Scientist: The target is a Hedgehog/Intein (Hint) domain-containing protein from Alphaproteobacteria, possibly just one domain of it.

Target sequence: MKRSSRASMRHLGVLRGDGTLRCHDVVLGSARYEIDGYCTRPGEVIGSGEICMAPAELATAVGRRDLELTTEDGRVLALRFSGSRFDSRASTAHADILAGLPAEDEWRR

Starting nanobody, numbered sequentially: EVQLVESGGGLVQPGGSLRLSCAASGRTENVYAMGWYRQAPGKGRELVAGILTYLDLTGYADSVKGRFTISRDNAKNTLYLQMNSLRPEDTAVYYCAFGRSSSLFGGPERWDYWGQGTLVTVSS

Modelled complex:
């Protein structure tokens, strides 16, 4: 039984900067982000990374649905915080990106 | 705190195979990346393979793609590296690492927990 090299993902790059996190039209706070992009197969991009916010603001955001981060350059990323437990005093949380990432060929030229 | 213990290293001929294991103990609920690094004599540590734990996706260094397979057994809290078609340039100390960041390719400083290493020597 052979296994193809297709199973391997490729790192595309990193989105990093300062942005704004909101739920629908309600601004939850300013957010510093660092999000890695990966290609899992042609045309399929996923993203995962960390969001840093004031602890009180992050505490109101964790567990919410319909979160959107507007990046420094105006890109809108739909995201969801992940991980098993949230420390309410933490300023950083892990997020998976649900939509809005650059296409595979748009990360770096 | 997480503790990592590697095993399975040894001496093998070119073209041979080895399977490395990394037994983890402690709290792993905020571990978002698991991986294998290696350090050859006179070189820095380099990522060999990694897993994004919640996405369950794997990534490999170009030099090992198609020859090495990373896997895990969550019930045993163990990470594996199957190394096939080994070459002399694969000779290195292999390290297991776990990270609280999902940045697999961000370098060794992005990883939070390390094992002590297991030596793999590929020599005729």
């Amino acid at each position: 039984m052979k296994r193809s090299s297709r199973a391997s993902m490729r790192h595309l790059g990193v989105l990093r900067g300062d942005g704004t996190l909101r739920c629908h039209d309600v601004v939850l706070g300013s957010a510093r982000y660092e999000i890695d992009g990966y290609c899992t197969r042609p045309g399929e991009v996923i993203g995962s990374g960390e969001i840093c916010m004031a602890p009180a603001e992050l505490a109101t955001a964790v567990g919410r649905r319909d979160l959107e981060l507007t990046t420094e350059d105006g890109r809108v990323l739909a995201l969801r915080f992940s991980g098993s437990r949230f420390d309410s005093r933490a300023s950083t949380a892990h997020a998976d990106i649900l939509a809005g990432l650059p296409a595979e060929d748009e990360w770096r030229r | 705190e997480v503790q990592l213990v590697e095993s399975g290293g040894g001496l093998v001929q070119p073209g041979g195979s080895l399977r490395l294991s990394c037994a983890a103990s402690g709290r792993t609920e905020n571990v978002y990346a698991m991986g294998w690094y290696r350090q050859a004599p006179g070189k820095g540590r380099e990522l060999v393979a990694g897993i994004l734990t919640y996405l369950d996706l794997t990534g490999y260094a170009d030099s090992v793609k198609g020859r090495f397979t990373i896997s895990r057994d969550n019930a045993k809290n163990t990470l594996y590296l199957q190394m096939n078609s080994l070459r002399p340039e694969d000779t290195a100390v292999y390290y297991c690492a776990f990270g609280r960041s999902s940045s697999l390719f961000g370098g060794p400083e992005r990883w939070d927990y390390w094992g002590q290493g297991t030596l793999v020597t590929v020599s005729s």

Colleague: All structures and binding effects here are computed, and would need experiments to confirm them.

Scientist: The first candidate has glutamate in place of Ser101 and lysine in place of Arg110, both in CDR3. Ser101 grazes the target's Glu50, and Arg110 forms a salt bridge with its Glu34. What happens?

Colleague: Computed binding goes down, and no reliable pose emerges. Lysine keeps the positive charge, so I suspect the glutamate, which Glu50 could repel.

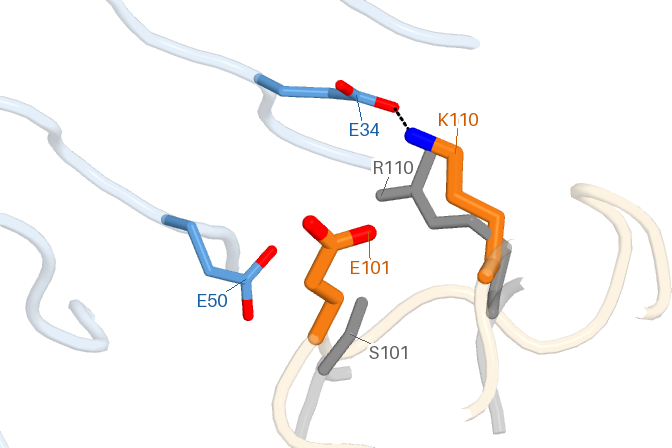
Glu101 and Lys110 with target Glu34 and Glu50; close-ups show old side chains gray, new ones orange and target residues blue. Only one of the repeated predictions is pictured each time, with dashes for its possible hydrogen bonds; the discussion ignores those that don't recur across predictions.

Scientist: Back on the starting design, what about arginine in place of Tyr54 and serine in place of Thr58, in CDR2? Tyr54 rests on target Gly83, while Thr58 hydrogen-bonds to the backbone of target Ala7 and Met9.

Colleague: The modelled interface improves greatly, making this the running best. The pose shifts, and Arg54 lies against target Ser82 and His94 and forms a salt bridge with Asp96. Ser58 makes only glancing contacts, and binder Ser102 and Ser103 each lose a hydrogen bond. The new charge pair plausibly drives the gain, though the mutations aren't separated.

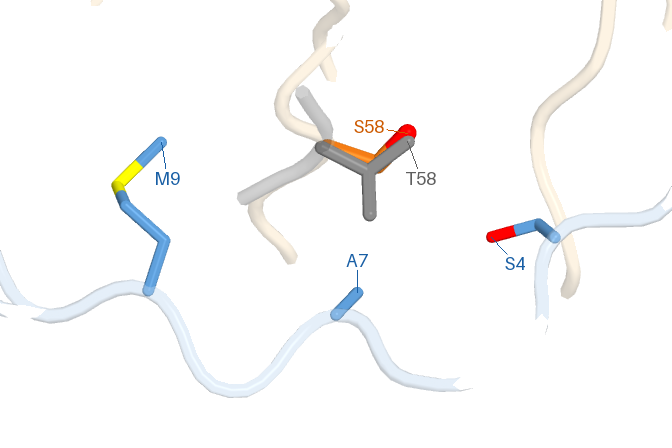
Serine in place of Thr58, with target Ser4, Ala7 and Met9.

Scientist: And arginine in place of Ser103, with valine in place of Phe105? Ser103 brushes the target's Glu34 and Asp36; Phe105 packs against its Met9, His11 and Tyr38.

Colleague: That is a much poorer predicted binder, without a dependable pose. Valine probably cannot cover what the ring covers, and arginine may be too bulky despite the nearby acids.

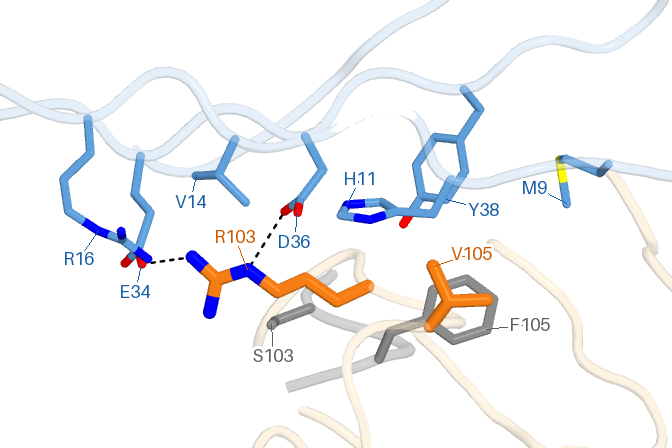
Arg103 and Val105 with target Met9, His11, Glu34, Asp36 and Tyr38.

Scientist: Suppose we put asparagine in place of Arg54 and phenylalanine in place of Ser58. Arg54 pairs with target Asp96, and Ser58 skims target Ser4, Ala7 and Met9.

Colleague: This is expected to reduce affinity. Asn54 hydrogen-bonds to target Ser82 and Asp96, but the salt bridge and the packing on His94 are gone. Phe58 hardly engages the target, so it seems to offer little compensation.

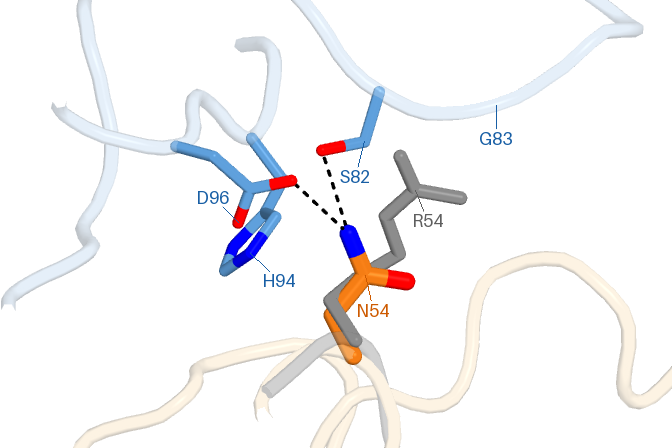
Asparagine in place of Arg54, with target Ser82, Gly83, His94 and Asp96.

Scientist: How about tyrosine in place of Leu57 and arginine in place of Ser102? Leu57 sits against target Met9, Tyr38, Thr40 and Ile46. Ser102 hydrogen-bonds to target Glu50 and His94.

Colleague: By the model, it is far less likely to bind, and its placement is uncertain. Arginine might seem suited to Glu50, but serine's short hydrogen bonds suggest little room there. The tyrosine could also contribute.

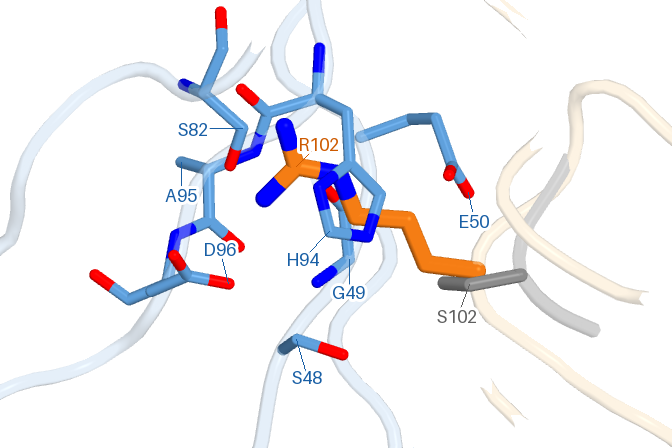
Arginine in place of Ser102, laid onto the earlier pose, with target Ser48, Glu50 and His94.

Scientist: What of valine in place of Leu52, with lysine in place of Arg110? Leu52, in CDR2, contacts target Tyr38, and Arg110 pairs with target Glu34.

Colleague: Computed binding goes up, and both mutations join the running best. Val52 still meets Tyr38, and Lys110 keeps the salt bridge. Binder Tyr32 gains contact with target Ser82, while Phe105 leaves Tyr38. These small changes don't clearly explain the gain. Lysine being tolerated here does point toward Glu101 as the first candidate's problem.

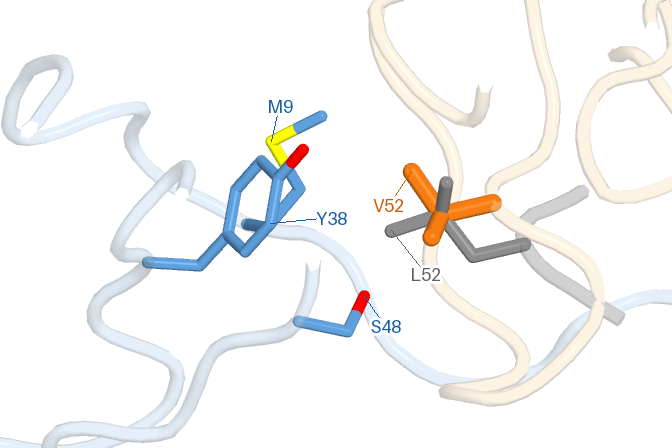
Valine in place of Leu52, with target Met9, Tyr38 and Ser48.

Scientist: Then threonine in place of Arg27 and glutamate in place of Ser102? Arg27, in CDR1, lies near the like-charged target Arg85, and Ser102 bonds to target Glu50 and His94.

Colleague: The modelled interface deteriorates sharply, leaving no trustworthy pose. Any relief of repulsion at position 27 is probably outweighed by putting an acid beside Glu50.

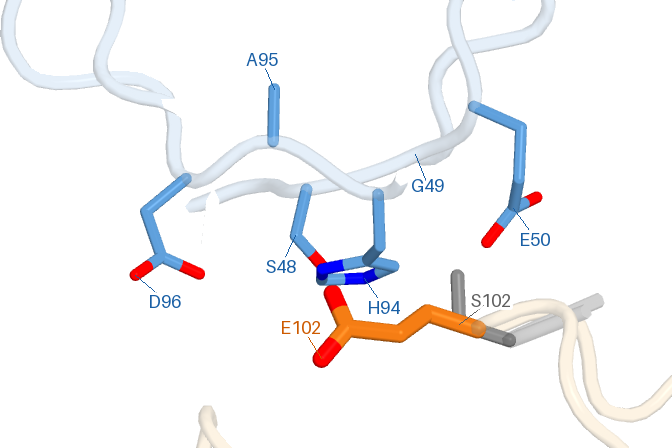
Glutamate in place of Ser102, laid onto the earlier pose, with target Ser48, Glu50 and His94.

Scientist: Consider leucine in place of Ile51 and valine in place of Leu55, in CDR2. Ile51 has no consistent target contact, while Leu55 lies on target Tyr38, Ile46, Gly47 and Ser48.

Colleague: The pair is expected to reduce affinity greatly, and no convincing complex forms. The shorter valine may fail to reach that largely hydrophobic patch, or Leu51 may disturb the loop's support.

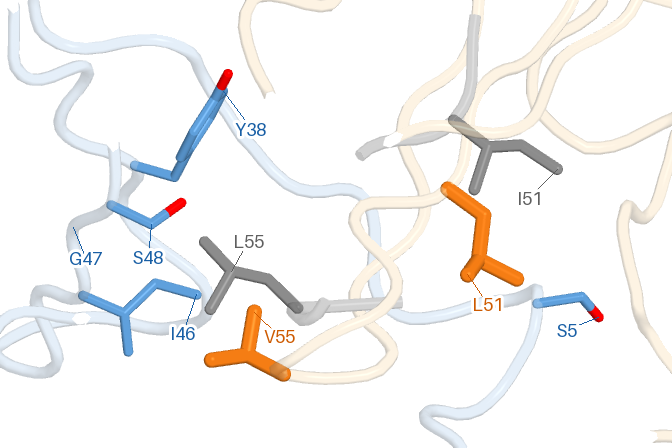
Leu51 and Val55 with target Tyr38, Ile46, Gly47 and Ser48.

Scientist: What does aspartate do in place of both Tyr32 and Ser102? Tyr32, in CDR1, packs against target Ser82 and His94, and Ser102 bonds to His94 and Glu50.

Colleague: Computed binding falls steeply, and the nanobody sits differently. Asp32 has no lasting contact, and Asp102 makes a backbone hydrogen bond with target Val27 instead. Losing the ring and bringing negative charge toward Glu50 could both disfavor the original site.

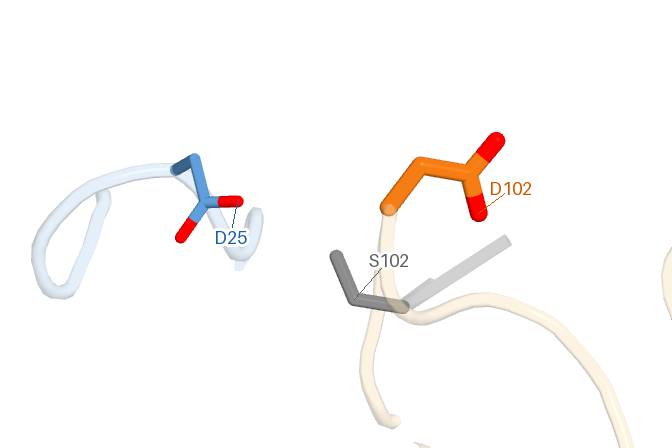
Aspartate in place of Ser102, with target Asp25 and the old binder laid onto the new pose.

Scientist: And tyrosine in place of Arg100, with threonine in place of Ser102? Arg100 only grazes target Glu50, to which Ser102 hydrogen-bonds.

Colleague: It is a far poorer predicted binder, with no settled pose. Threonine keeps the hydroxyl, but its extra methyl may crowd the site. Removing a positive charge near Glu50 could matter too.

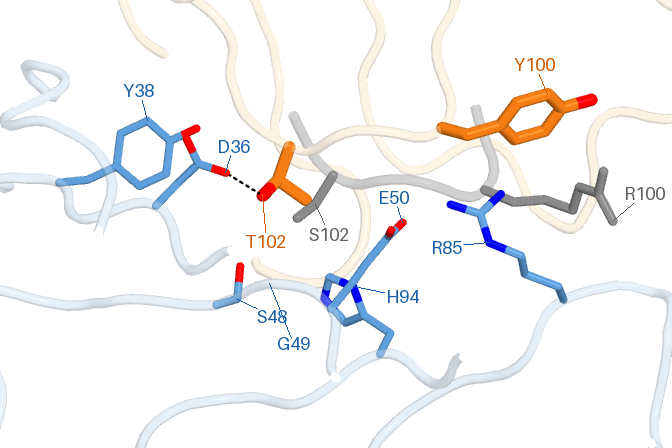
Tyr100 and Thr102 with target Asp36, Tyr38, Ser48, Glu50 and His94.

Scientist: Take glutamate in place of Leu55 and asparagine in place of Phe105. Leu55 covers the patch around target Tyr38 and Ile46; Phe105 touches target Met9 and His11.

Colleague: The model makes binding much less likely and cannot place the nanobody reliably. Two hydrophobic side chains become polar, presumably sacrificing packing, and burying glutamate would be costly.

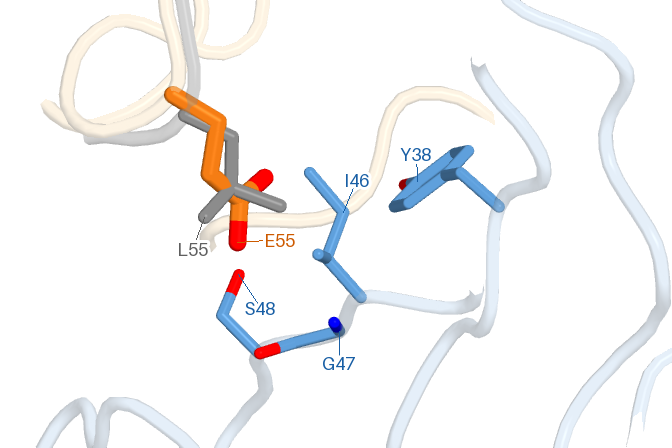
Glutamate in place of Leu55, laid onto the earlier pose, with target Tyr38, Ile46, Gly47 and Ser48.

Scientist: What if threonine in place of Ser102 comes with aspartate in place of Asn30? Asn30, in CDR1, brushes target Arg85, and Ser102 holds target Glu50 and His94.

Colleague: Computed binding drops a long way, with no credible pose, although aspartate could complement Arg85. Threonine has now fared badly alongside two different mutations, which suggests, without proving, that position 102 cannot take even an added methyl.

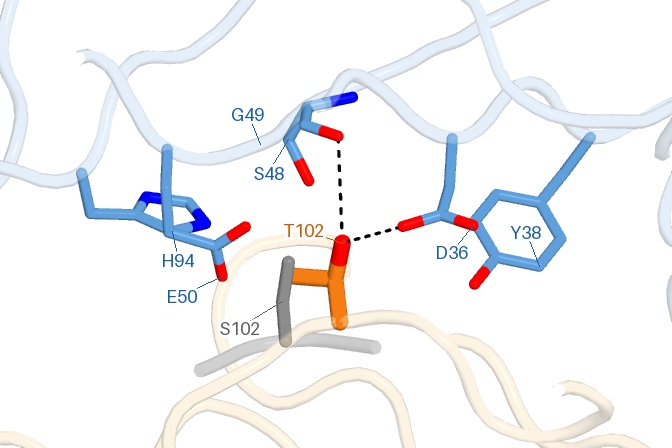
Threonine in place of Ser102, with target Ser48, Glu50 and His94.

Scientist: How do leucine in place of Val52 and aspartate in place of Arg54 fare? Val52 touches target Tyr38, and Arg54 forms the salt bridge with target Asp96.

Colleague: The modelled interface deteriorates badly. Leu52 contacts target Met9 and Tyr38, while binder Leu55 loses Tyr38 and Gly47. Asp54 hydrogen-bonds to target Ser82 but sits close to Asp96. Since an earlier running best carried Leu52, turning attraction into repulsion is the likelier cause.

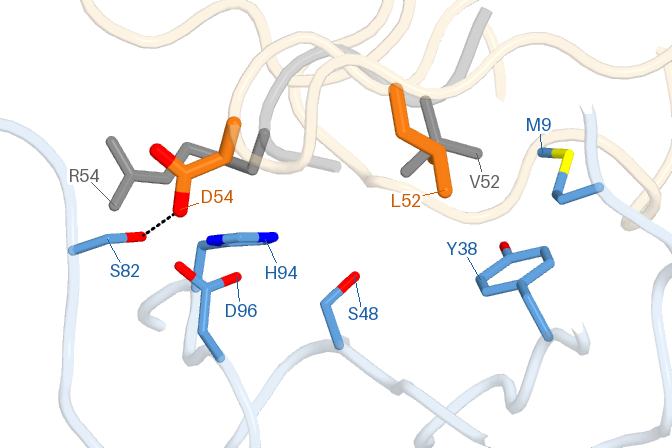
Leu52 and Asp54 with target Met9, Tyr38, Ser82, His94 and Asp96.

Scientist: And glutamine in place of Arg27, with tyrosine in place of Lys110? Arg27 is near target Arg85, and Lys110 pairs with target Glu34.

Colleague: Those are expected to reduce affinity severely, and the pose is unresolved. Tyrosine cannot make the salt bridge, a plausible reason. Still, both candidates lacking Arg27 do badly, so I can't dismiss that mutation.

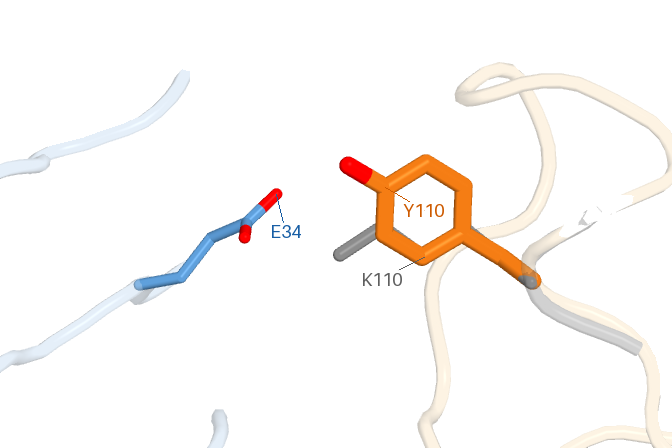
Tyrosine in place of Lys110, laid onto the earlier pose, with target Glu34.

Scientist: What about arginine in place of Tyr32 and proline in place of Ser58? Tyr32 leans on target Ser82 and His94, and Ser58 lightly touches target Ser5 and Ala7 through Met9.

Colleague: This candidate is far less likely to bind, by the model, which finds no firm pose. Arginine gives up the aromatic ring, and proline removes a backbone hydrogen-bond donor and may distort the strand. Either could be responsible.

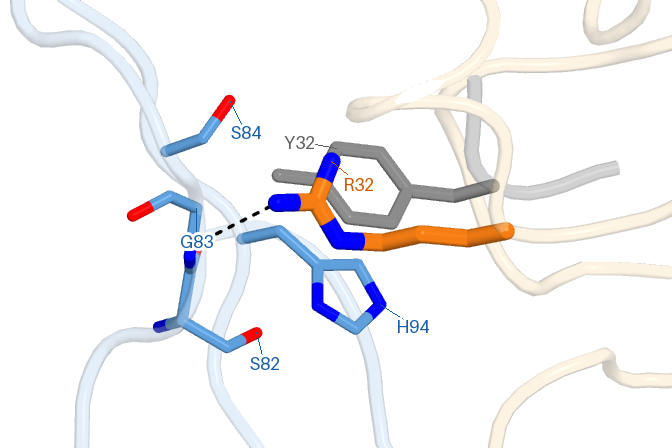
Arginine in place of Tyr32, with target Ser82, Gly83, Ser84 and His94.

Scientist: Suppose it's asparagine in place of Asp56 and isoleucine in place of Leu57. Asp56 contacts target Ser5, and Leu57 packs against target Met9, Tyr38, Thr40 and Ile46.

Colleague: Computed binding is essentially unchanged, so the running best stays. Asn56 grazes target Arg6, and Ile57 keeps leucine's contacts except Thr40. Similar hydrophobic side chains apparently do similar work here.

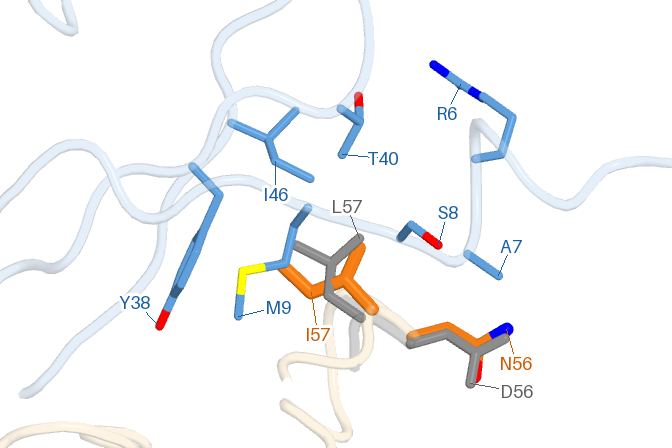
Asn56 and Ile57 with target Arg6, Met9, Tyr38, Thr40 and Ile46.

Scientist: And asparagine in place of Asp56 with arginine in place of Leu57, again replacing the residues on target Ser5 and the Met9 patch?

Colleague: That is a better predicted binder, and it becomes the running best. Asn56 just brushes target Ala7. Arg57 hydrogen-bonds to the backbone of target Arg6 and packs along Arg6, Ala7 and Met9. Binder Ser58 gains a backbone bond with Met9, and Ser102 regains one with target Ser48, though Phe105 leaves Met9. The previous candidate also has Asn56, so the advantage over it belongs to arginine, probably because its long side chain can both pack and reach the backbone.

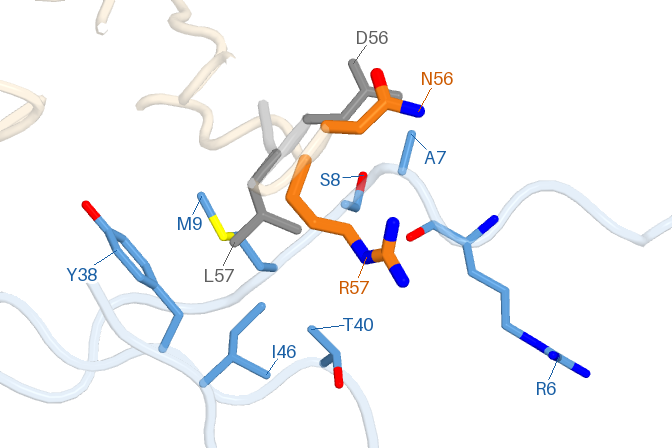
Asn56 and Arg57 with target Arg6, Ala7, Met9, Tyr38 and Ile46.

Scientist: Which design is best overall?

Colleague: That last one, a far better predicted binder than the start, with a confidently modelled interface. It carries Val52, Arg54, Asn56, Arg57, Ser58 and Lys110.

Final sequence: EVQLVESGGGLVQPGGSLRLSCAASGRTENVYAMGWYRQAPGKGRELVAGIVTRLNRSGYADSVKGRFTISRDNAKNTLYLQMNSLRPEDTAVYYCAFGRSSSLFGGPEKWDYWGQGTLVTVSS

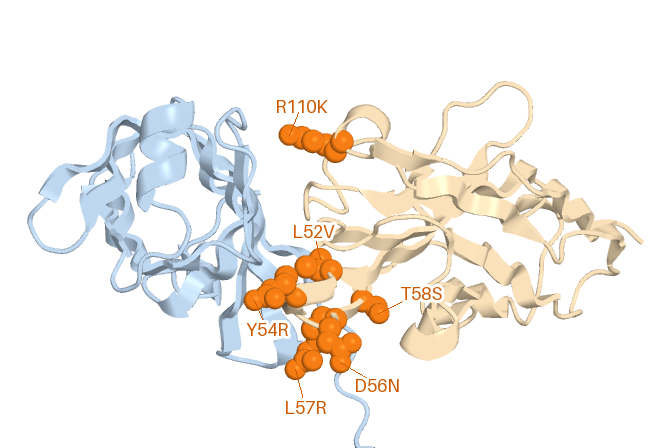
The whole final complex, target pale blue and binder pale orange, with side chains that differ from the start as orange spheres.

Scientist: So what does this target want from a binder?

Colleague: The predictions favor positive charges facing its acids: arginine at binder position 54 for Asp96, and lysine or arginine at 110 for Glu34. They favor small serines at 101 to 103, bonding to target Asp36, Ser48, Glu50 and His94. For packing, they favor valine at 52 and leucine at 55 on target Met9 and Tyr38, tyrosine at 32 on Ser82 and His94, and phenylalanine at 105 on His11. Arg57 and the backbone of Ser58 hold the target's stretch from Arg6 to Met9.

They disfavor acids near target Glu50 or Asp96, anything larger than serine at binder position 102, proline at 58, and smaller or polar replacements at 55 and 105. Because the mutations come in pairs, most of these single-position preferences remain inferences.